Designing a minibinder against an NLP/P60 family protein

The target is an NLP/P60 family protein from Brachybacterium nesterenkovii.

Target sequence: MSMFPTTASAPVNRRALFALGGVSLAGLAIGAAPEADAAVTGTVNRGGIVSTARGGIGVRYRRGGTSRSGWDCSGFTRWVYSQHGVNLPRTSSAQRRAGRVVSRSAAQPGDLVCWSGHVGIYAGGNHVIDAGNRRTNTSQRKIWGRPRFVRIGG

Starting binder sequence: HMDKKLIKKYLDKVSKRLRKIFKESKDGEDLDELKDEANHVMQDFMQEYLDAVGIGPSDSEYYEVQDIFQEHFDKLVKELLEELKEKQ

All structures and binding outcomes here are computed predictions rather than measurements.

Does the binder swap p.His40Gln raise, lower or preserve binding to the target?

Prediction: It raises it. In binder helix 2, His40 hydrogen-bonds to and rests against target Tyr61 and Arg134, whereas Gln40 keeps only the packing with Tyr61. Losing contacts does not explain a gain, though a flexible amide may fit here more easily than a ring. This mutant becomes the incumbent, the best design so far and the basis for further swaps.

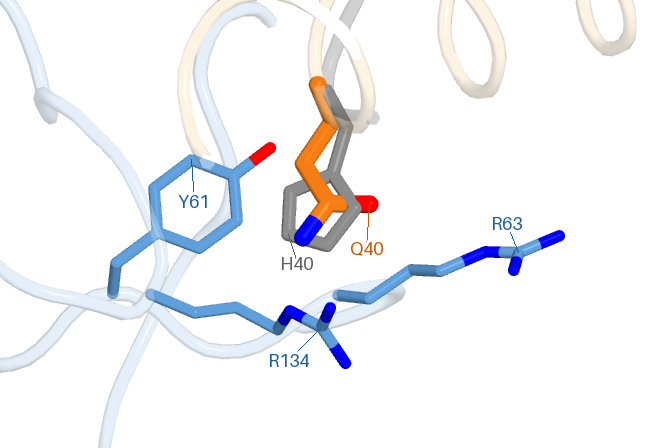
The p.His40Gln swap, with the old side chain gray, the new one orange, and target Tyr61, Arg63 and Arg134 blue. Each close-up shows one of several predicted models, with close polar atoms joined by dashes; the text follows the consensus of the predictions, so the two can differ.

Does the p.Asp32Glu/p.Glu48Gln mutant bind the target less well than the incumbent?

Prediction: Yes, less well. Both swaps lie in helix 2. Glu32 retains the salt bridge to target Arg97 and the packing against Thr91 and Ser93, adding a hydrogen bond to Thr91. Gln48 still touches target Arg135 but lacks a complementary charge. Other contacts rearrange, with hydrogen bonds to target Ser93 and Arg141 lost. Neither swap can be blamed alone, and both are dropped.

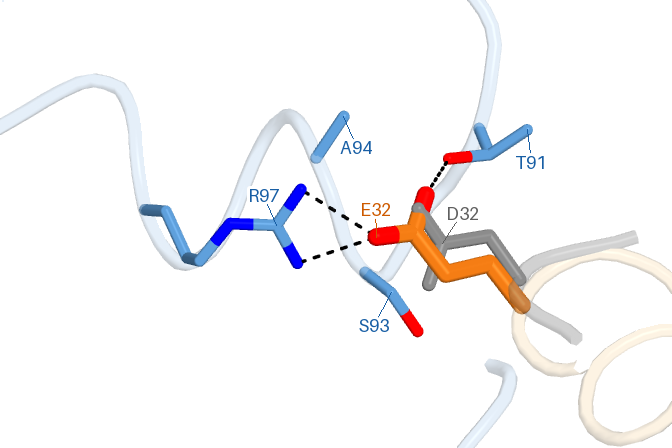
The p.Asp32Glu swap beside target Thr91, Ser93, Ala94 and Arg97.

Is binding lower or higher after p.Glu37Asp/p.Asn39Phe?

Prediction: Higher. In helix 2, the shorter Asp37 keeps the salt bridge to target Arg63. Phe39 gives up a hydrogen bond to the backbone of target Ser116 but lies against His118 as well as Gly117. Nearby, binder Gln40 gains a bond to the backbone of target Gly132, and binder Gln43 trades bonds with target His118 and Arg141 for one with Asn133. The ring may cover this patch better, but the swaps' contributions cannot be separated. Both enter the incumbent.

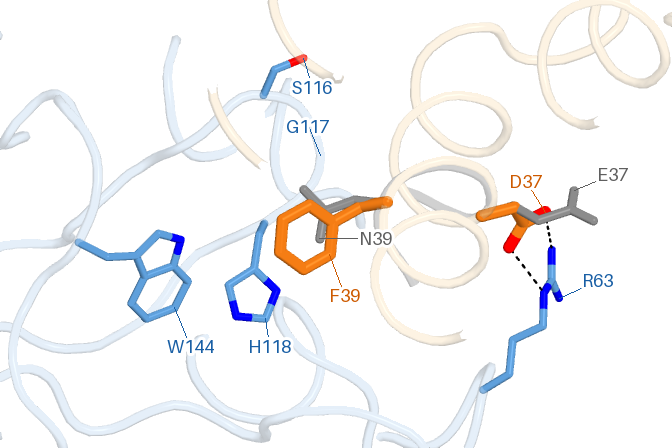
The p.Glu37Asp/p.Asn39Phe swaps with target Arg63, Ser116, Gly117, His118 and Trp144.

Claim: the p.Gln47Leu mutant and the incumbent bind the target about equally. True or false?

Prediction: True, about equally. Either side chain at this helix 2 position leans on target Arg135, suggesting that the contact does not need an amide. The incumbent keeps Gln47.

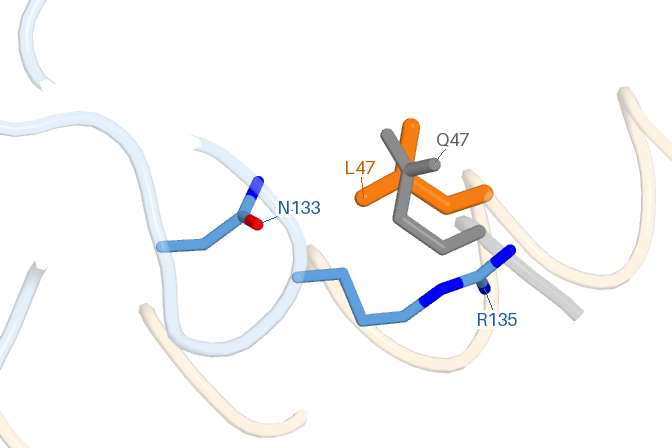
The p.Gln47Leu swap near target Asn133 and Arg135.

Does p.Asp36His/p.Tyr63Asn raise, lower or preserve binding?

Prediction: It roughly preserves it. Asp36 in helix 2 hydrogen-bonds to the side chain and backbone of target Ser92 and touches Gly117. His36 instead bonds to target Tyr61 and meets Arg63 and Asp72. In helix 3, Asn63 moves a hydrogen bond from the backbone of target Lys142 to that of Ile143. The swaps may each be neutral or may offset one another, and the incumbent stands.

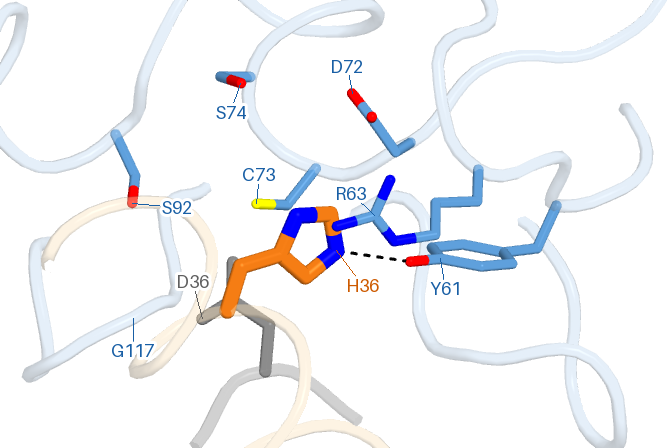
The p.Asp36His swap among target Tyr61, Arg63, Asp72, Ser92 and Gly117.

Does the p.Asp36Tyr mutant bind less well than the incumbent?

Prediction: Yes, far less well. Tyr36 loses both bonds to target Ser92, bonding to Tyr61 and pressing against Arg63, Asp72 and Cys73 instead. The binder also loses its salt bridge to target Arg97 and its bond to Gly132. Histidine gives up Ser92 too, so tyrosine's greater bulk may add to the cost, although histidine's companion swap clouds the comparison. Asp36 stays.

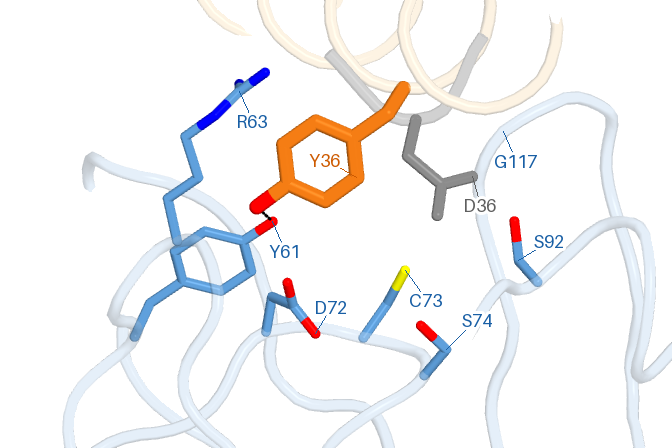
The p.Asp36Tyr swap among target Tyr61, Arg63, Asp72, Cys73 and Ser92.

Is binding lower or higher after p.Asp74Pro?

Prediction: Much lower. Asp74 in helix 3 only grazes target Ser116, and Pro74 makes no lasting contact. The binder shifts, parting its Phe73 from target Ser116 and its Gln43 from target Asn133. Proline cannot donate a helical backbone hydrogen bond, so a distorted helix is a likely cause. The swap is discarded.

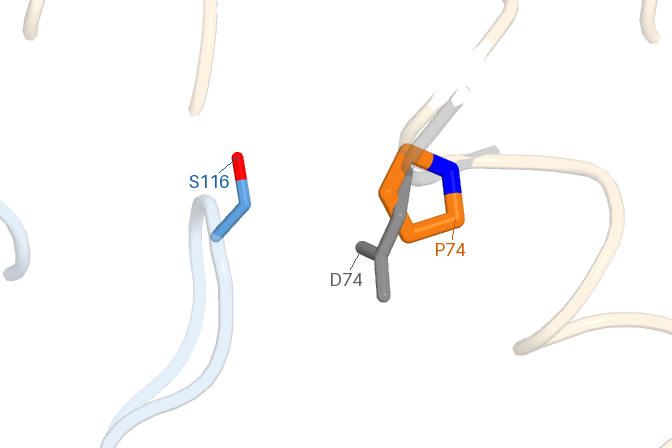
The p.Asp74Pro swap with target Ser116.

Claim: the p.Gln40Phe/p.Tyr62Ala mutant and the incumbent bind about equally. True or false?

Prediction: False; the mutant binds far worse. In the incumbent, Gln40 hydrogen-bonds to target Tyr61 and the Gly132 backbone, while Tyr62 in helix 3 bonds to target Arg141. Neither new side chain can form such bonds. The mutant cannot be placed reliably on the target, however, so its contacts and each swap's share of the loss are unknown. Neither is kept.

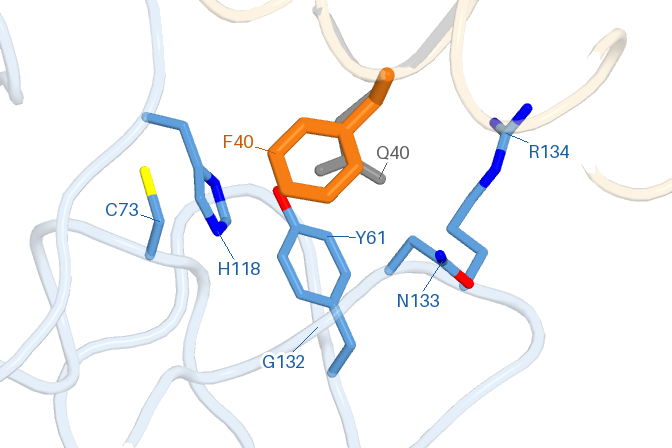
The p.Gln40Phe swap overlaid on the incumbent's pose, with target Tyr61, His118, Gly132 and Asn133.

Does p.Asp51Leu raise, lower or preserve binding?

Prediction: It preserves it, more or less. Asp51 in helix 2 forms a salt bridge with target Arg135, while Leu51 has no steady partner. Binder Asp44 picks up a bridge to that arginine, which may compensate. The incumbent is unchanged.

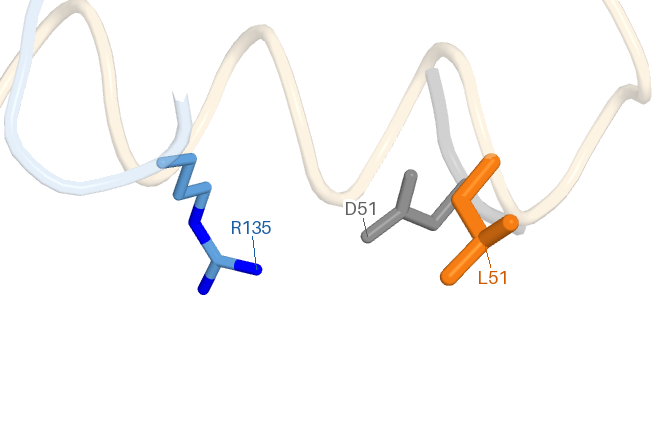
The p.Asp51Leu swap with target Arg135.

Does the p.Gln40Asn mutant bind less well than the incumbent?

Prediction: Yes, less well. Asn40 still bonds to and touches target Tyr61, but loses the bond to the Gly132 backbone and the packing against Asn133. With one methylene fewer, the amide probably cannot span all three partners. Gln40 stays.

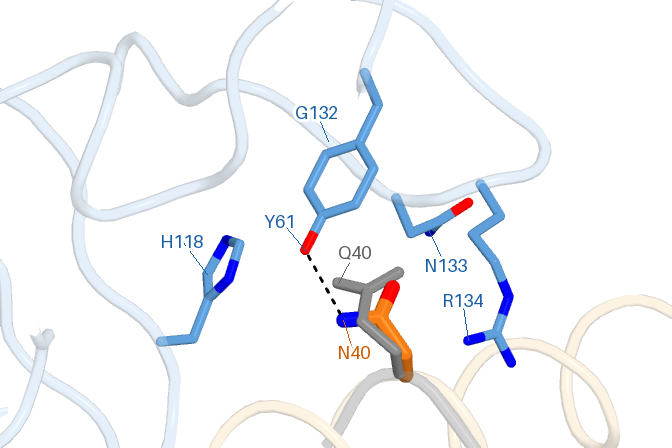
The p.Gln40Asn swap beside target Tyr61, Gly132 and Asn133.

Is binding lower or higher after p.Asp51Asn/p.Gln66Asp?

Prediction: Much lower. The first swap removes the charge that pairs with target Arg135. The second puts a short, charged side chain in helix 3 where glutamine rests against target Trp144. No dependable bound arrangement emerges to show new contacts. Since position 51 tolerates leucine, Asp66 is the likelier cause, but it is not tested alone. Both swaps are dropped.

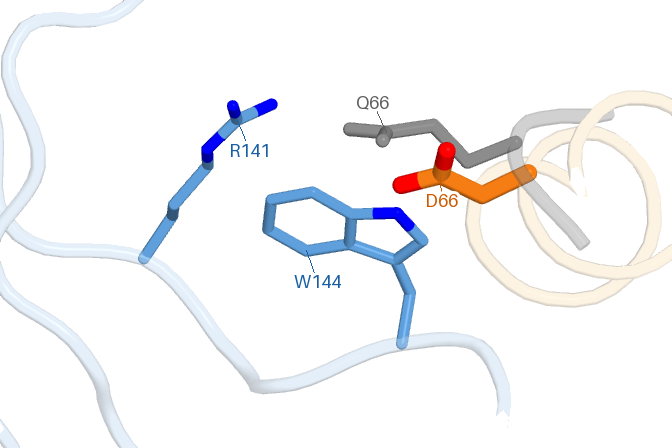
The p.Gln66Asp swap near target Arg141 and Trp144.

Claim: the p.Phe39Tyr/p.Gln40His mutant and the incumbent bind about equally. True or false?

Prediction: False; the mutant binds far worse. Tyr39 covers target Gly117 and His118 as phenylalanine does. His40 touches target Tyr61 and Arg134 but lacks glutamine's hydrogen bonds. This agrees with the earlier preference for glutamine over histidine, though the added hydroxyl at 39 may also cost something. The incumbent stands.

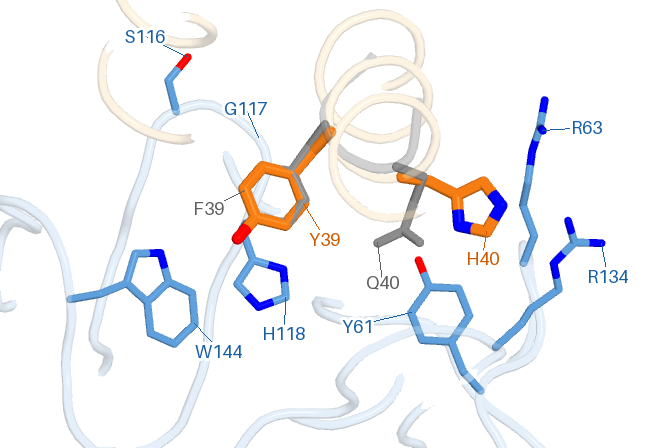
The p.Phe39Tyr/p.Gln40His swaps with target Tyr61, Gly117, His118 and Arg134.

Does p.Asp36Leu/p.Gln47Ser raise, lower or preserve binding?

Prediction: It lowers it greatly. Leucine cannot replace aspartate's hydrogen bonds to target Ser92, and serine has less reach than glutamine toward target Arg135. A nonpolar group in the polar site around binder position 36 is a plausible cause, but the swaps come together and the mutant's placement is too uncertain to assign contacts. Neither is carried forward.

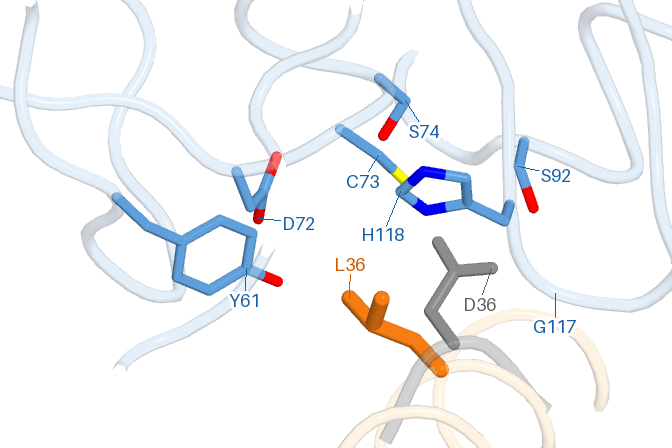
The p.Asp36Leu swap overlaid on the incumbent's pose, with target Tyr61, Asp72, Ser92 and Gly117.

Does the p.Asp44Glu mutant bind less well than the incumbent?

Prediction: No, about as well. Either acid at this helix 2 position forms a salt bridge with target Arg134. The longer Glu44 adds packing against target Arg134 and Arg135, while binder Gln43 loses its bond to target Asn133. Side-chain length seems to matter little here, and Asp44 remains.

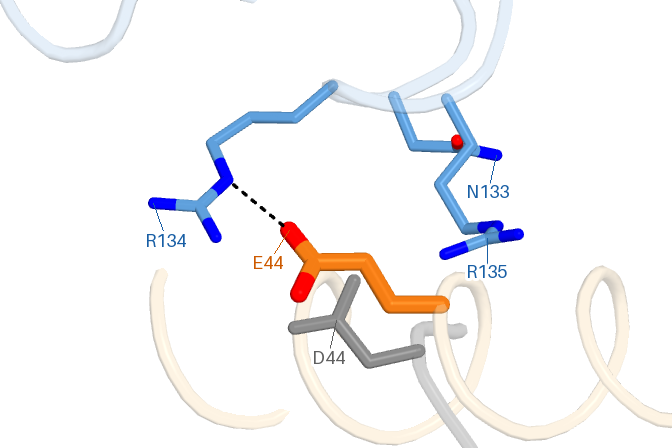
The p.Asp44Glu swap beside target Asn133, Arg134 and Arg135.

Is binding lower or higher after p.Phe73Ile?

Prediction: Much lower. Phe73 in helix 3 sits against target Ser116, whereas Ile73 makes no consistent contact. Binder helix 2 also loses bonds to target Ser93 and the Ser92 backbone. The ring may both reach the target and help seat the helices in a way that shorter, branched isoleucine cannot. Phe73 is retained.

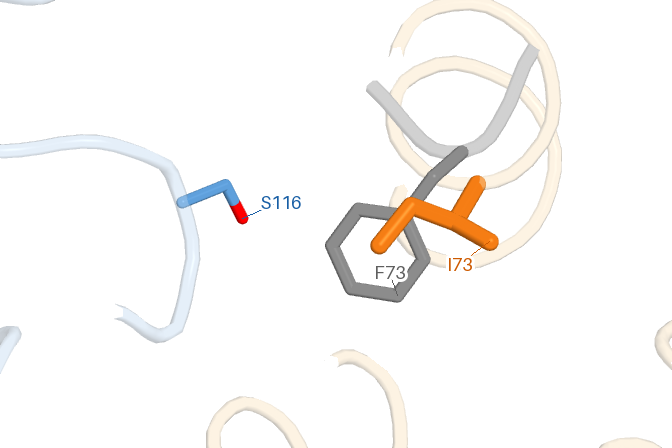
The p.Phe73Ile swap with target Ser116.

Claim: the p.Tyr63Asn/p.Lys85Arg mutant and the incumbent bind about equally. True or false?

Prediction: False; the mutant binds better. Asn63 replaces tyrosine's packing and backbone bond at target Lys142 with a bond to the Ile143 backbone. Farther along helix 3, neither Lys85 nor Arg85 steadily touches the target. The contacts point toward Asn63, which might also have masked a cost of His36 earlier, but no mutant isolates it. Both swaps are kept.

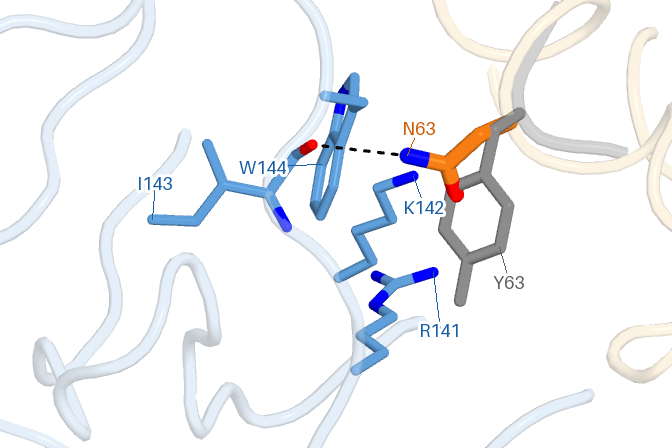
The p.Tyr63Asn swap beside target Arg141, Lys142, Ile143 and Trp144.

The best design overall carries p.Glu37Asp/p.Asn39Phe/p.His40Gln/p.Tyr63Asn/p.Lys85Arg. It is predicted to bind far better than the starting design, with a confidently modelled interface.

Final binder sequence: HMDKKLIKKYLDKVSKRLRKIFKESKDGEDLDELKDDAFQVMQDFMQEYLDAVGIGPSDSEYNEVQDIFQEHFDKLVKELLEELREKQ

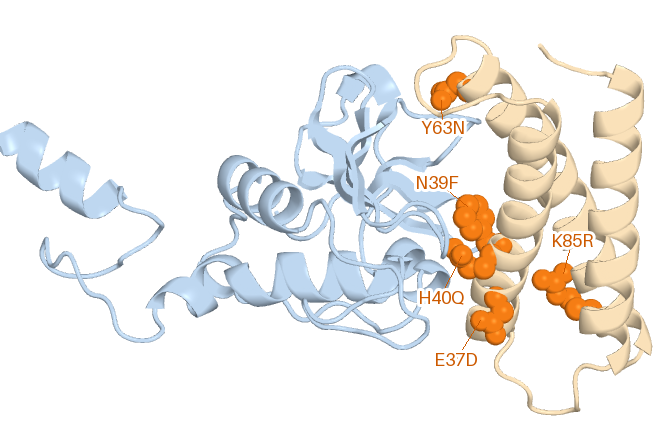
The final complex, with the target pale blue, the binder pale orange and side chains that differ from the start as orange spheres.

For this target, the predictions favor an interface carried by binder helices 2 and 3. The clearest preferences are a small acid at 36 for target Ser92, a glutamine at 40 long enough to link target Tyr61 and Gly132, and a phenylalanine at 73 against target Ser116. Paired swaps give less direct support for phenylalanine at 39 over target Gly117 and His118, asparagine at 63 by the backbone of target Ile143, and glutamine at 66 against target Trp144. Acids at binder positions 32, 37 and 44 meet target Arg97, Arg63 and Arg134, respectively, while binder positions 47 and 51 each tolerate leucine.

The predictions disfavor tyrosine and possibly leucine at 36, a shorter amide or a ring at 40, isoleucine at 73, proline within helix 3 at 74, and probably aspartate at 66.